# Side-chain replacements in a minibinder against a cyanobacterial cupin

The binder covers a patch of β-strands and adjoining loops on a cupin domain-containing protein from Cyanobacteriota. This surface mixes polar and hydrophobic side chains and includes the target's C-terminal tail. All structures and binding effects described here are computed, and none has been measured.

Target sequence: MTTQTLRTPKVLAAGEGDSFQMLSHTFTYKVTPEDTRGQWLMYEAADTFGNGAPLHSHPWEETFYILEGELQIQIGKRTCTVKAGDTVYFPEDVTHGFTICSETVRILVIMPAYADGFYREVSDKITSLPPHPEVFQAVAENHNLKLFI

Starting binder, 68 residues: DWFPQLYFNGKKLIYIKTKSEDDNFYAEASSEDGKITESDKKFAEDVVKKNAELLEPEGKVEIKYLEN

Predicted complex (target, then binder):
Amino acid sequence: MTTQTLRTPKVLAAGEGDSFQMLSHTFTYKVTPEDTRGQWLMYEAADTFGNGAPLHSHPWEETFYILEGELQIQIGKRTCTVKAGDTVYFPEDVTHGFTICSETVRILVIMPAYADGFYREVSDKITSLPPHPEVFQAVAENHNLKLFI
Amino acid sequence: DWFPQLYFNGKKLIYIKTKSEDDNFYAEASSEDGKITESDKKFAEDVVKKNAELLEPEGKVEIKYLEN
Repeated sequence: MTTQTLRTPKVLAAGEGDSFQMLSHTFTYKVTPEDTRGQWLMYEAADTFGNGAPLHSHPWEETFYILEGELQIQIGKRTCTVKAGDTVYFPEDVTHGFTICSETVRILVIMPAYADGFYREVSDKITSLPPHPEVFQAVAENHNLKLFI
Repeated sequence: DWFPQLYFNGKKLIYIKTKSEDDNFYAEASSEDGKITESDKKFAEDVVKKNAELLEPEGKVEIKYLEN
């Protein structure tokens, strides 16, 4: 005998959602792993000029939709500028990085739900900047994320 | 075509921009104060070599250091 209960609907106003700090990034949950029963998630990410992500790759796909601001993207060997209204899709294991070029940026980030584990572990274990490289590398390795810095 | 990166090395900002071209990897590095020390060069070199290992593993790697 099996039952399947309905998932709980959700409506969030602008700015609402639980937030956490991941390095310099402020992530705010919009659709959680629990909401989707482990299928996918959506964060809103916010950060400021000069911050970003170094070149890396990871097993999960990742999509950015730019809400506000401008950033330079490295994806594979290609470099491009993206701004509000643009979409960037990072397939599984593709090399990528980005640098924020505007004063502030806000991005919707969509990923498989299991990816949450990496971002939560970084947030839990790395509470000061710049991060201790050996700690960051160890967390990356736990999640099969490769750093190229 | 250059990818800009900005790093804080504990003392000051180090600017690194990189480019893949003709199967080779190129970089330019500078610091916010216009003076790049030997430790700054080592920092930039480490970053650039790690990037190149991925993007152009069989190509040459050339780094130019910019100063006032």

Each trial alters the current lead, the best design so far, and is compared with it. Replacements are always in the binder, and target residues are identified as such.

## 1. p.Phe3Val/p.Asn51Ser

Phe3, in the binder's first strand, lies against target Gln72, Ile73, Gln74, Thr79, Gly97 and Phe98. Binder Asn51, in the helix, touches target Leu55 and hydrogen-bonds to the backbone of target Phe148.

The predicted effect is strongly negative, and no reliable binding position emerges. Valine probably cannot cover the surface that the ring does, although the shorter side chain at position 51 may also contribute.

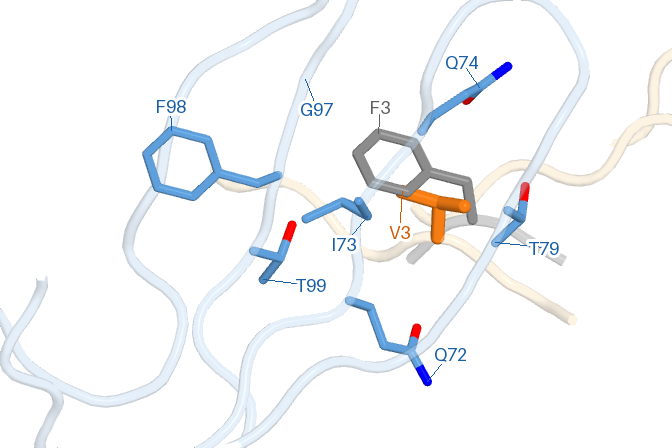
The p.Phe3Val site beside target Gln72, Ile73, Gln74 and Phe98, with the old side chain gray, the new one orange and target residues blue. In every panel, a dashed line is a polar contact in that particular model; the text counts only contacts that most of the models share.

## 2. p.Leu6Arg

Leu6, also in the first strand, rests on target Gly50.

The predicted effect is essentially neutral, so the starting design stays. Arginine keeps that contact and hydrogen-bonds to target Asn51 and the backbone of target Gly50. Losses may offset these gains: Phe3 leaves target Thr79, and Lys50 loses its hydrogen bond to target Ile149.

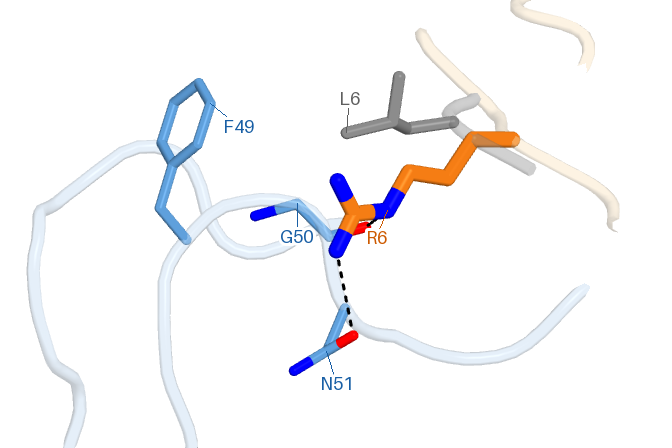
The p.Leu6Arg site with target Phe49, Gly50 and Asn51.

## 3. p.Asp1Ile/p.Lys50Glu

The N-terminal Asp1 only grazes target Thr79. Lys50, in the helix, lies along target Phe148 and Ile149 and hydrogen-bonds to the latter's backbone.

The modelled interface deteriorates, and the binder's placement becomes uncertain. A shorter, negatively charged side chain may suit this hydrophobic end of the target poorly, but the two replacements are not tested separately.

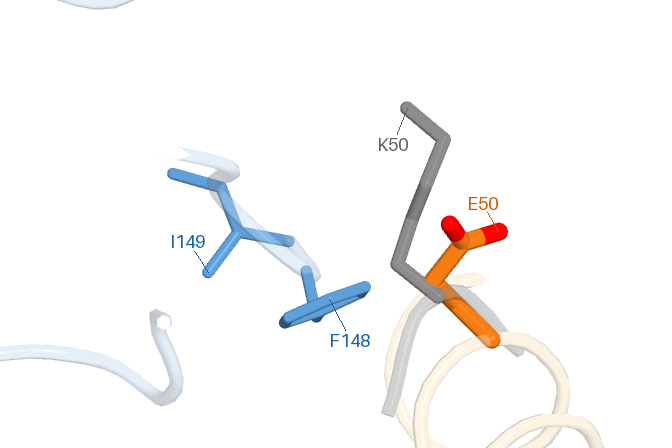
The p.Lys50Glu site with target Phe148 and Ile149.

## 4. p.Asp46Ser

Asp46 sits in the helix and makes no persistent contact with the target.

The predicted effect is positive, and this variant becomes the current lead. Serine makes no persistent contact either, and Lys50 loses its hydrogen bond to the backbone of target Ile149. The contacts do not explain the gain.

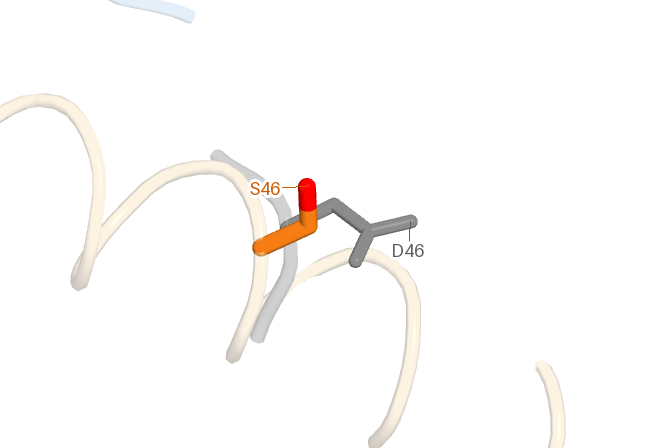
The p.Asp46Ser site, with no target residue near enough to draw.

## 5. p.Leu6Lys/p.Lys50Phe

Leu6 touches target Gly50, while Lys50 still lies against target Phe148 and Ile149.

The modelled interface improves, and both replacements are carried forward. Lys6 hydrogen-bonds to target Asn51, and Phe50 spans target Lys146, Leu147 and Phe148. Phe43 and Ser46 now meet target Phe148, which loses its contact with Leu54 and its hydrogen bond with binder Asn51. Phe3 exchanges target Gln72 for target Leu55. An aromatic ring plausibly suits the tail's nonpolar surface, though this trial alone cannot divide the credit.

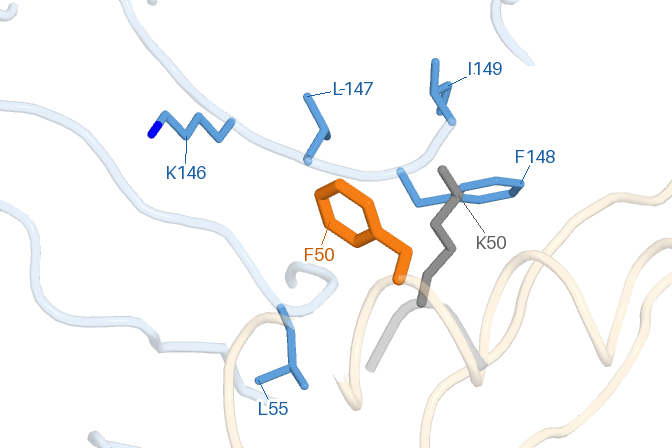
The p.Lys50Phe site with target Leu55 and Lys146 through Ile149.

## 6. p.Asn51Ala

In the current lead, binder Asn51 rests against target Leu55.

Here the predicted effect is negative. Alanine scarcely reaches that leucine, which suggests that a methyl group is too small to fill the space.

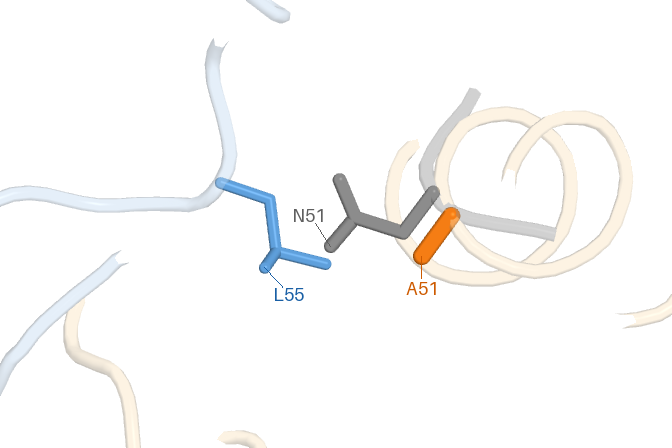
The p.Asn51Ala site with target Leu55.

## 7. p.Asn51Phe

The same asparagine, in contact with target Leu55, now gives way to an aromatic residue.

The modelled interface deteriorates sharply. Phe51 touches target Leu55 and Phe148, and Gln5, Lys6 and Phe8 gain interactions, but Phe50 loses target Leu147. The ring may crowd the junction of binder helix and target tail. Together with the alanine result, this suggests a space suited to a medium-sized residue.

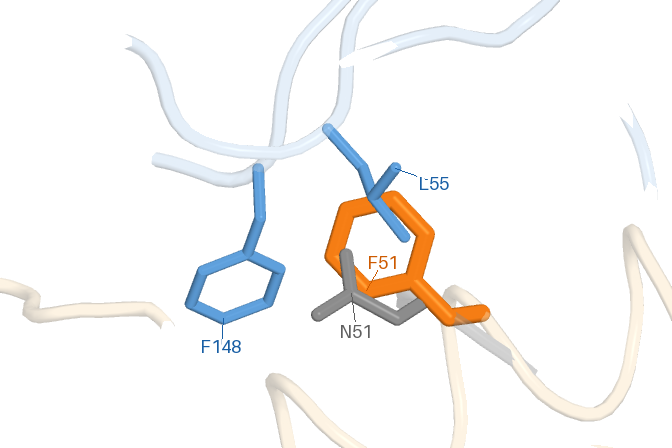
The p.Asn51Phe site with target Leu55 and Phe148.

## 8. p.Gly10Phe

Gly10 lies in a loop after the first strand and just brushes target Pro130.

The predicted effect is strongly negative, with no dependable model of the complex. Glycine allows backbone angles that other residues disfavor, so the cause may lie in the binder's own loop.

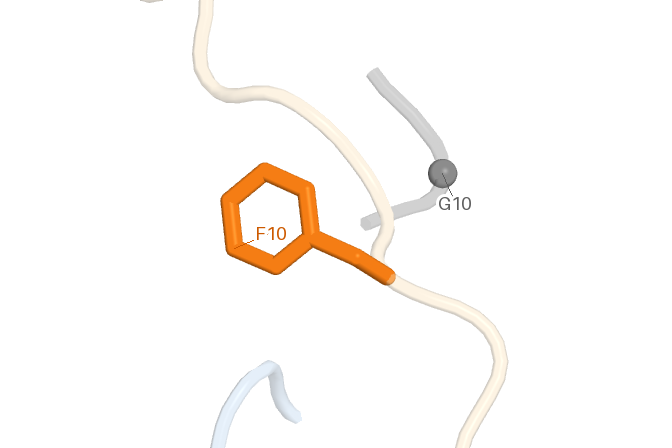
The p.Gly10Phe variant overlaid on the lead's pose, with no target residue near enough to draw.

## 9. p.Trp2Arg/p.Gly10Leu

Both original residues sit in loops at the margin of the interface, Trp2 near target Gln72 and Thr79, and Gly10 near target Pro130.

The modelled interface deteriorates greatly, and the binder cannot be placed with confidence. Loss of the glycine could be sufficient, given trial 8, but an effect of Arg2 cannot be excluded.

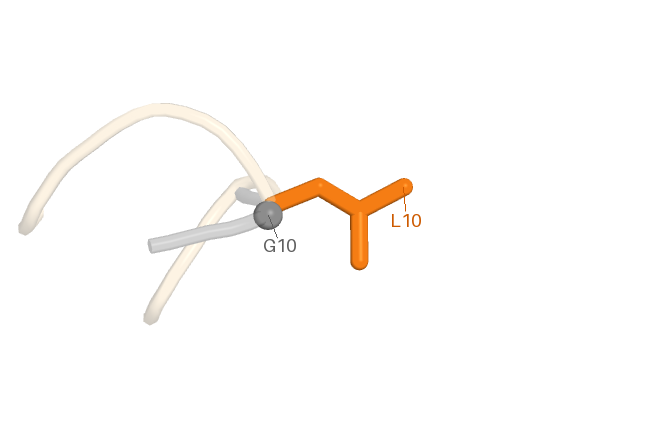
The p.Gly10Leu site overlaid on the lead's pose, with no target residue within drawing range.

## 10. p.Phe43Asp/p.Phe50Val

Two rings on the helix face the target's tail: Phe43 meets target Phe148, and Phe50 covers target Lys146 through Phe148.

The predicted effect is negative and large, leaving no well-defined binding position. Exchanging one ring for a charge and the other for a small branched group probably strips away much of the helix's hydrophobic contact.

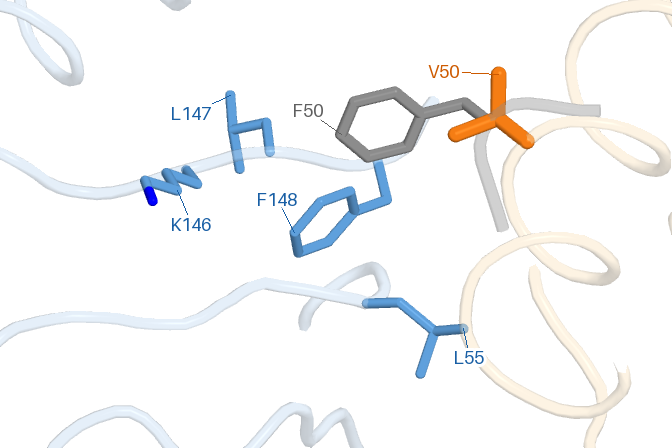
The p.Phe50Val site with target Leu55, Lys146, Leu147 and Phe148.

## 11. p.Ser20Val

Ser20, in the second strand, makes only glancing contact with target Lys77.

The modelled interface improves, and Val20 joins the current lead. Valine settles against target Lys77, probably along its hydrocarbon stem, while Glu56 loses its packing and salt bridge there. Phe3 regains target Gln72, Gln5 meets target Leu55, and Leu54 reaches target His56. Valine's preference for β-strands may also help.

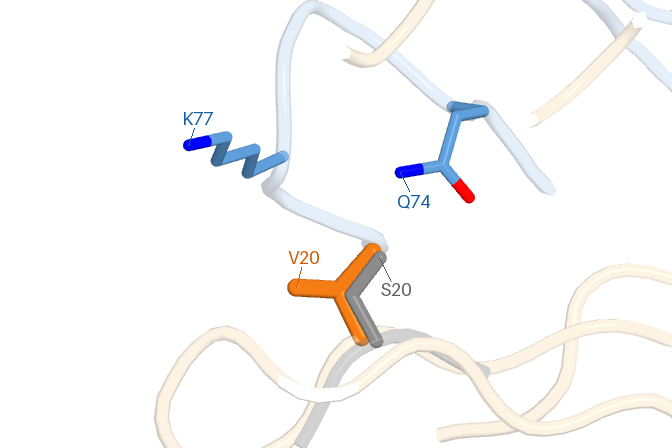
The p.Ser20Val site with target Gln74 and Lys77.

## 12. p.Phe3Arg/p.Leu54Val

Phe3 now contacts target Leu55, Gln72 through Gln74, Gly97 and Phe98. Leu54, in the helix, touches target His56, Thr95 and Lys146, and makes a backbone hydrogen bond with that threonine.

A strongly negative effect is predicted, and the binder's position is unresolved. Arginine may bury a charge where the ring lay, and valine is shorter than leucine and less suited to a helix. Either could be responsible.

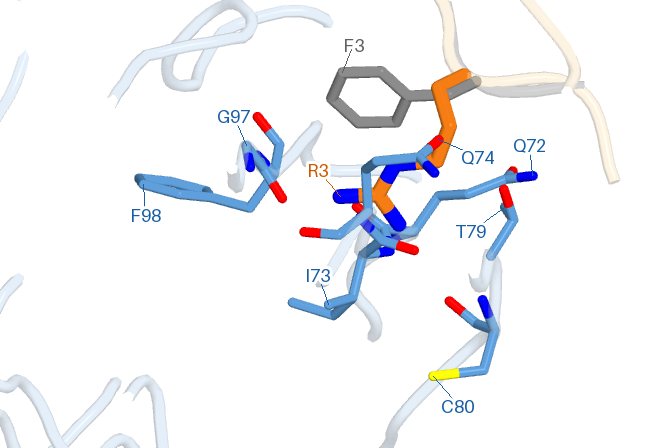
The p.Phe3Arg site overlaid on the lead's pose, near target Gln72, Ile73, Gln74 and Phe98.

## 13. p.Phe50Arg

Phe50, which lies across target Lys146, Leu147 and Phe148, is replaced on its own.

The modelled interface deteriorates severely. Arginine retains only target Phe148. Leu54 picks up target Leu55 and Phe148, but Trp2 loses its backbone hydrogen bond to target Gln72, and Phe3 leaves target Gln72 and Ile73. The ring at position 50 thus appears to cover the tail and help seat the whole binder.

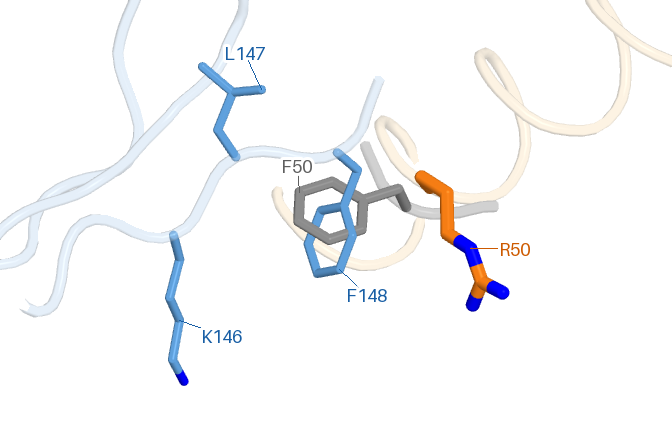
The p.Phe50Arg site with target Lys146, Leu147 and Phe148.

## 14. p.Val47Trp/p.Leu55Gln

Within the helix, Val47 touches target Phe148, and binder Leu55 touches target Leu55 and Thr95.

The predicted effect is strongly negative, and the binder docks differently. Trp47 lies against target Leu129, Pro130 and Pro131, while Gln55 hydrogen-bonds to the backbone of target Ile149. Added bulk, added polarity or both may be incompatible with the previous fit.

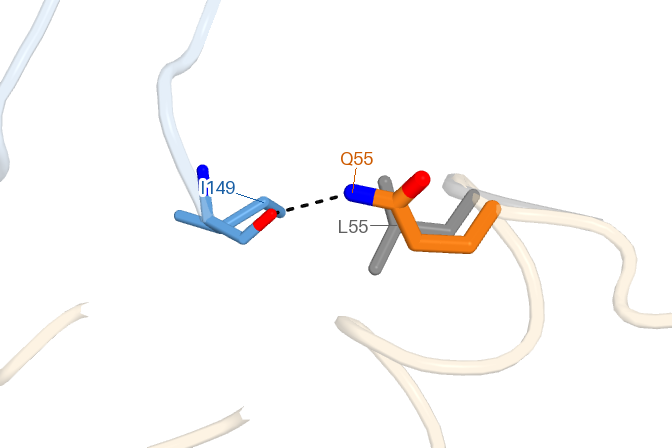
The p.Leu55Gln site near target Ile149, with the lead overlaid on the variant's pose.

## 15. p.Phe3Arg/p.Leu55Phe

Phe3 covers the strands around target Ile73 and Phe98. It shares target Leu55 with binder Leu55, which also meets target Thr95.

The modelled interface deteriorates steeply, and no trustworthy arrangement is found. Arg3 is a likely cause, as in trial 12, but it is again accompanied by a second replacement.

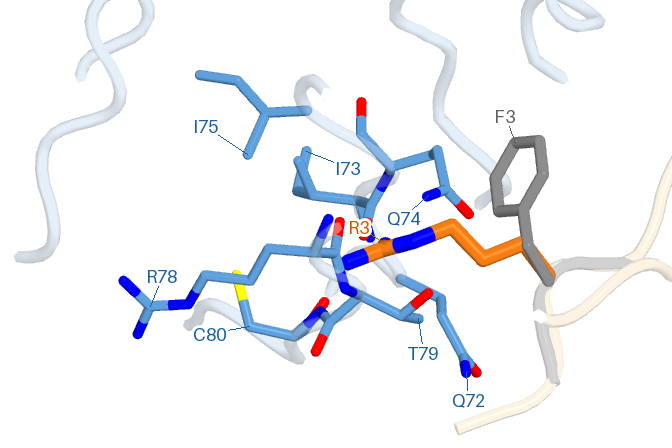
The p.Phe3Arg site overlaid on the lead's pose, near target Gln72 through Ile75 and Arg78 through Cys80.

## 16. p.Phe8Val/p.Leu54Phe

Phe8, in the first strand, rests on target Pro130. Leu54 contacts target His56, Thr95 and Lys146.

The predicted effect is heavily negative. Val8 still touches the proline, and Phe54 adds target Leu55 and Leu147 but lacks the backbone hydrogen bond to target Thr95. Phe3, Gln5 and Phe50 lose target Gln72, Leu55 and Lys146, respectively. The larger ring may displace its neighbors, although reduced bulk at position 8 could also matter.

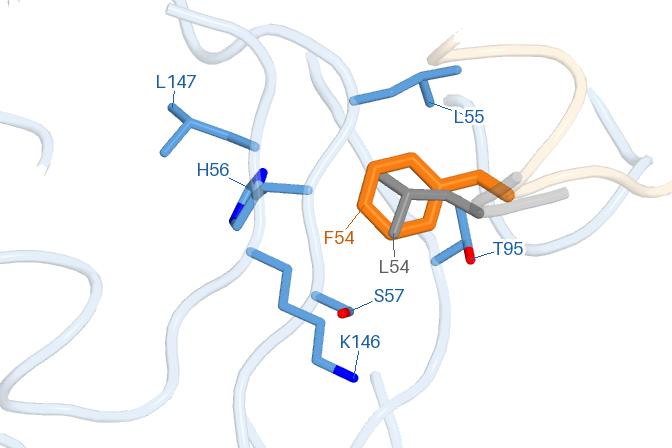
The p.Leu54Phe site with target Leu55, His56, Ser57, Thr95, Lys146 and Leu147.

## The resulting design

The best design is the lead from trial 11, p.Leu6Lys/p.Ser20Val/p.Asp46Ser/p.Lys50Phe. Its interface is modelled with confidence and is predicted to be far better than the starting one.

Final sequence: DWFPQKYFNGKKLIYIKTKVEDDNFYAEASSEDGKITESDKKFAESVVKFNAELLEPEGKVEIKYLEN

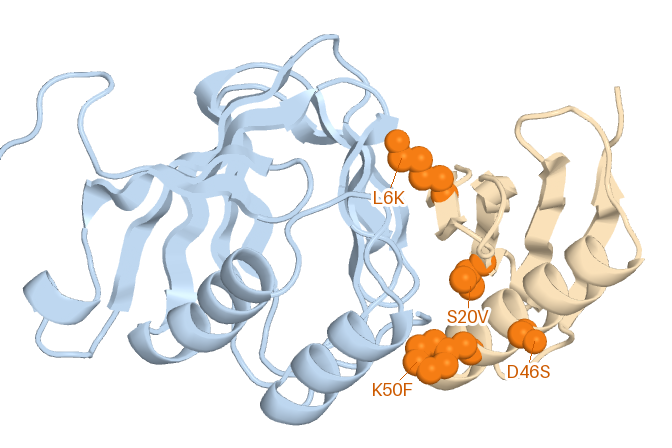
The final complex, with the target pale blue, the binder pale orange and side chains that differ from the start as orange spheres.

## What this target favors

The predictions favor a binder that engages the target with both a strand and a helix. On the strand, they favor an aromatic Phe3 against the patch around target Ile73 and Phe98, flanked by backbone hydrogen bonds from Trp2 and Pro4 to target Gln72 and Thr99. Position 6 is more permissive, accepting leucine or a long basic side chain that reaches target Asn51.

On the helix, the models prefer a nonpolar face: Phe43 and Val47 against target Phe148, Phe50 across the tail, and leucines at 54 and 55 beside target Thr95. Of these, only Phe50 is supported by a single replacement. At position 51, medium-sized asparagine fares better than alanine or phenylalanine. Elsewhere, valine at 20 suits target Lys77, serine is preferred to aspartate at 46, and position 10 is best left as glycine.

The predictions argue against charge at position 50 and bulk at 10 or 51. From paired replacements only, they also argue against removing the rings at 3 and 43 or enlarging the residues at 47, 54 and 55. Extra local contacts are not favored when the rest of the modelled interface shifts to make room for them.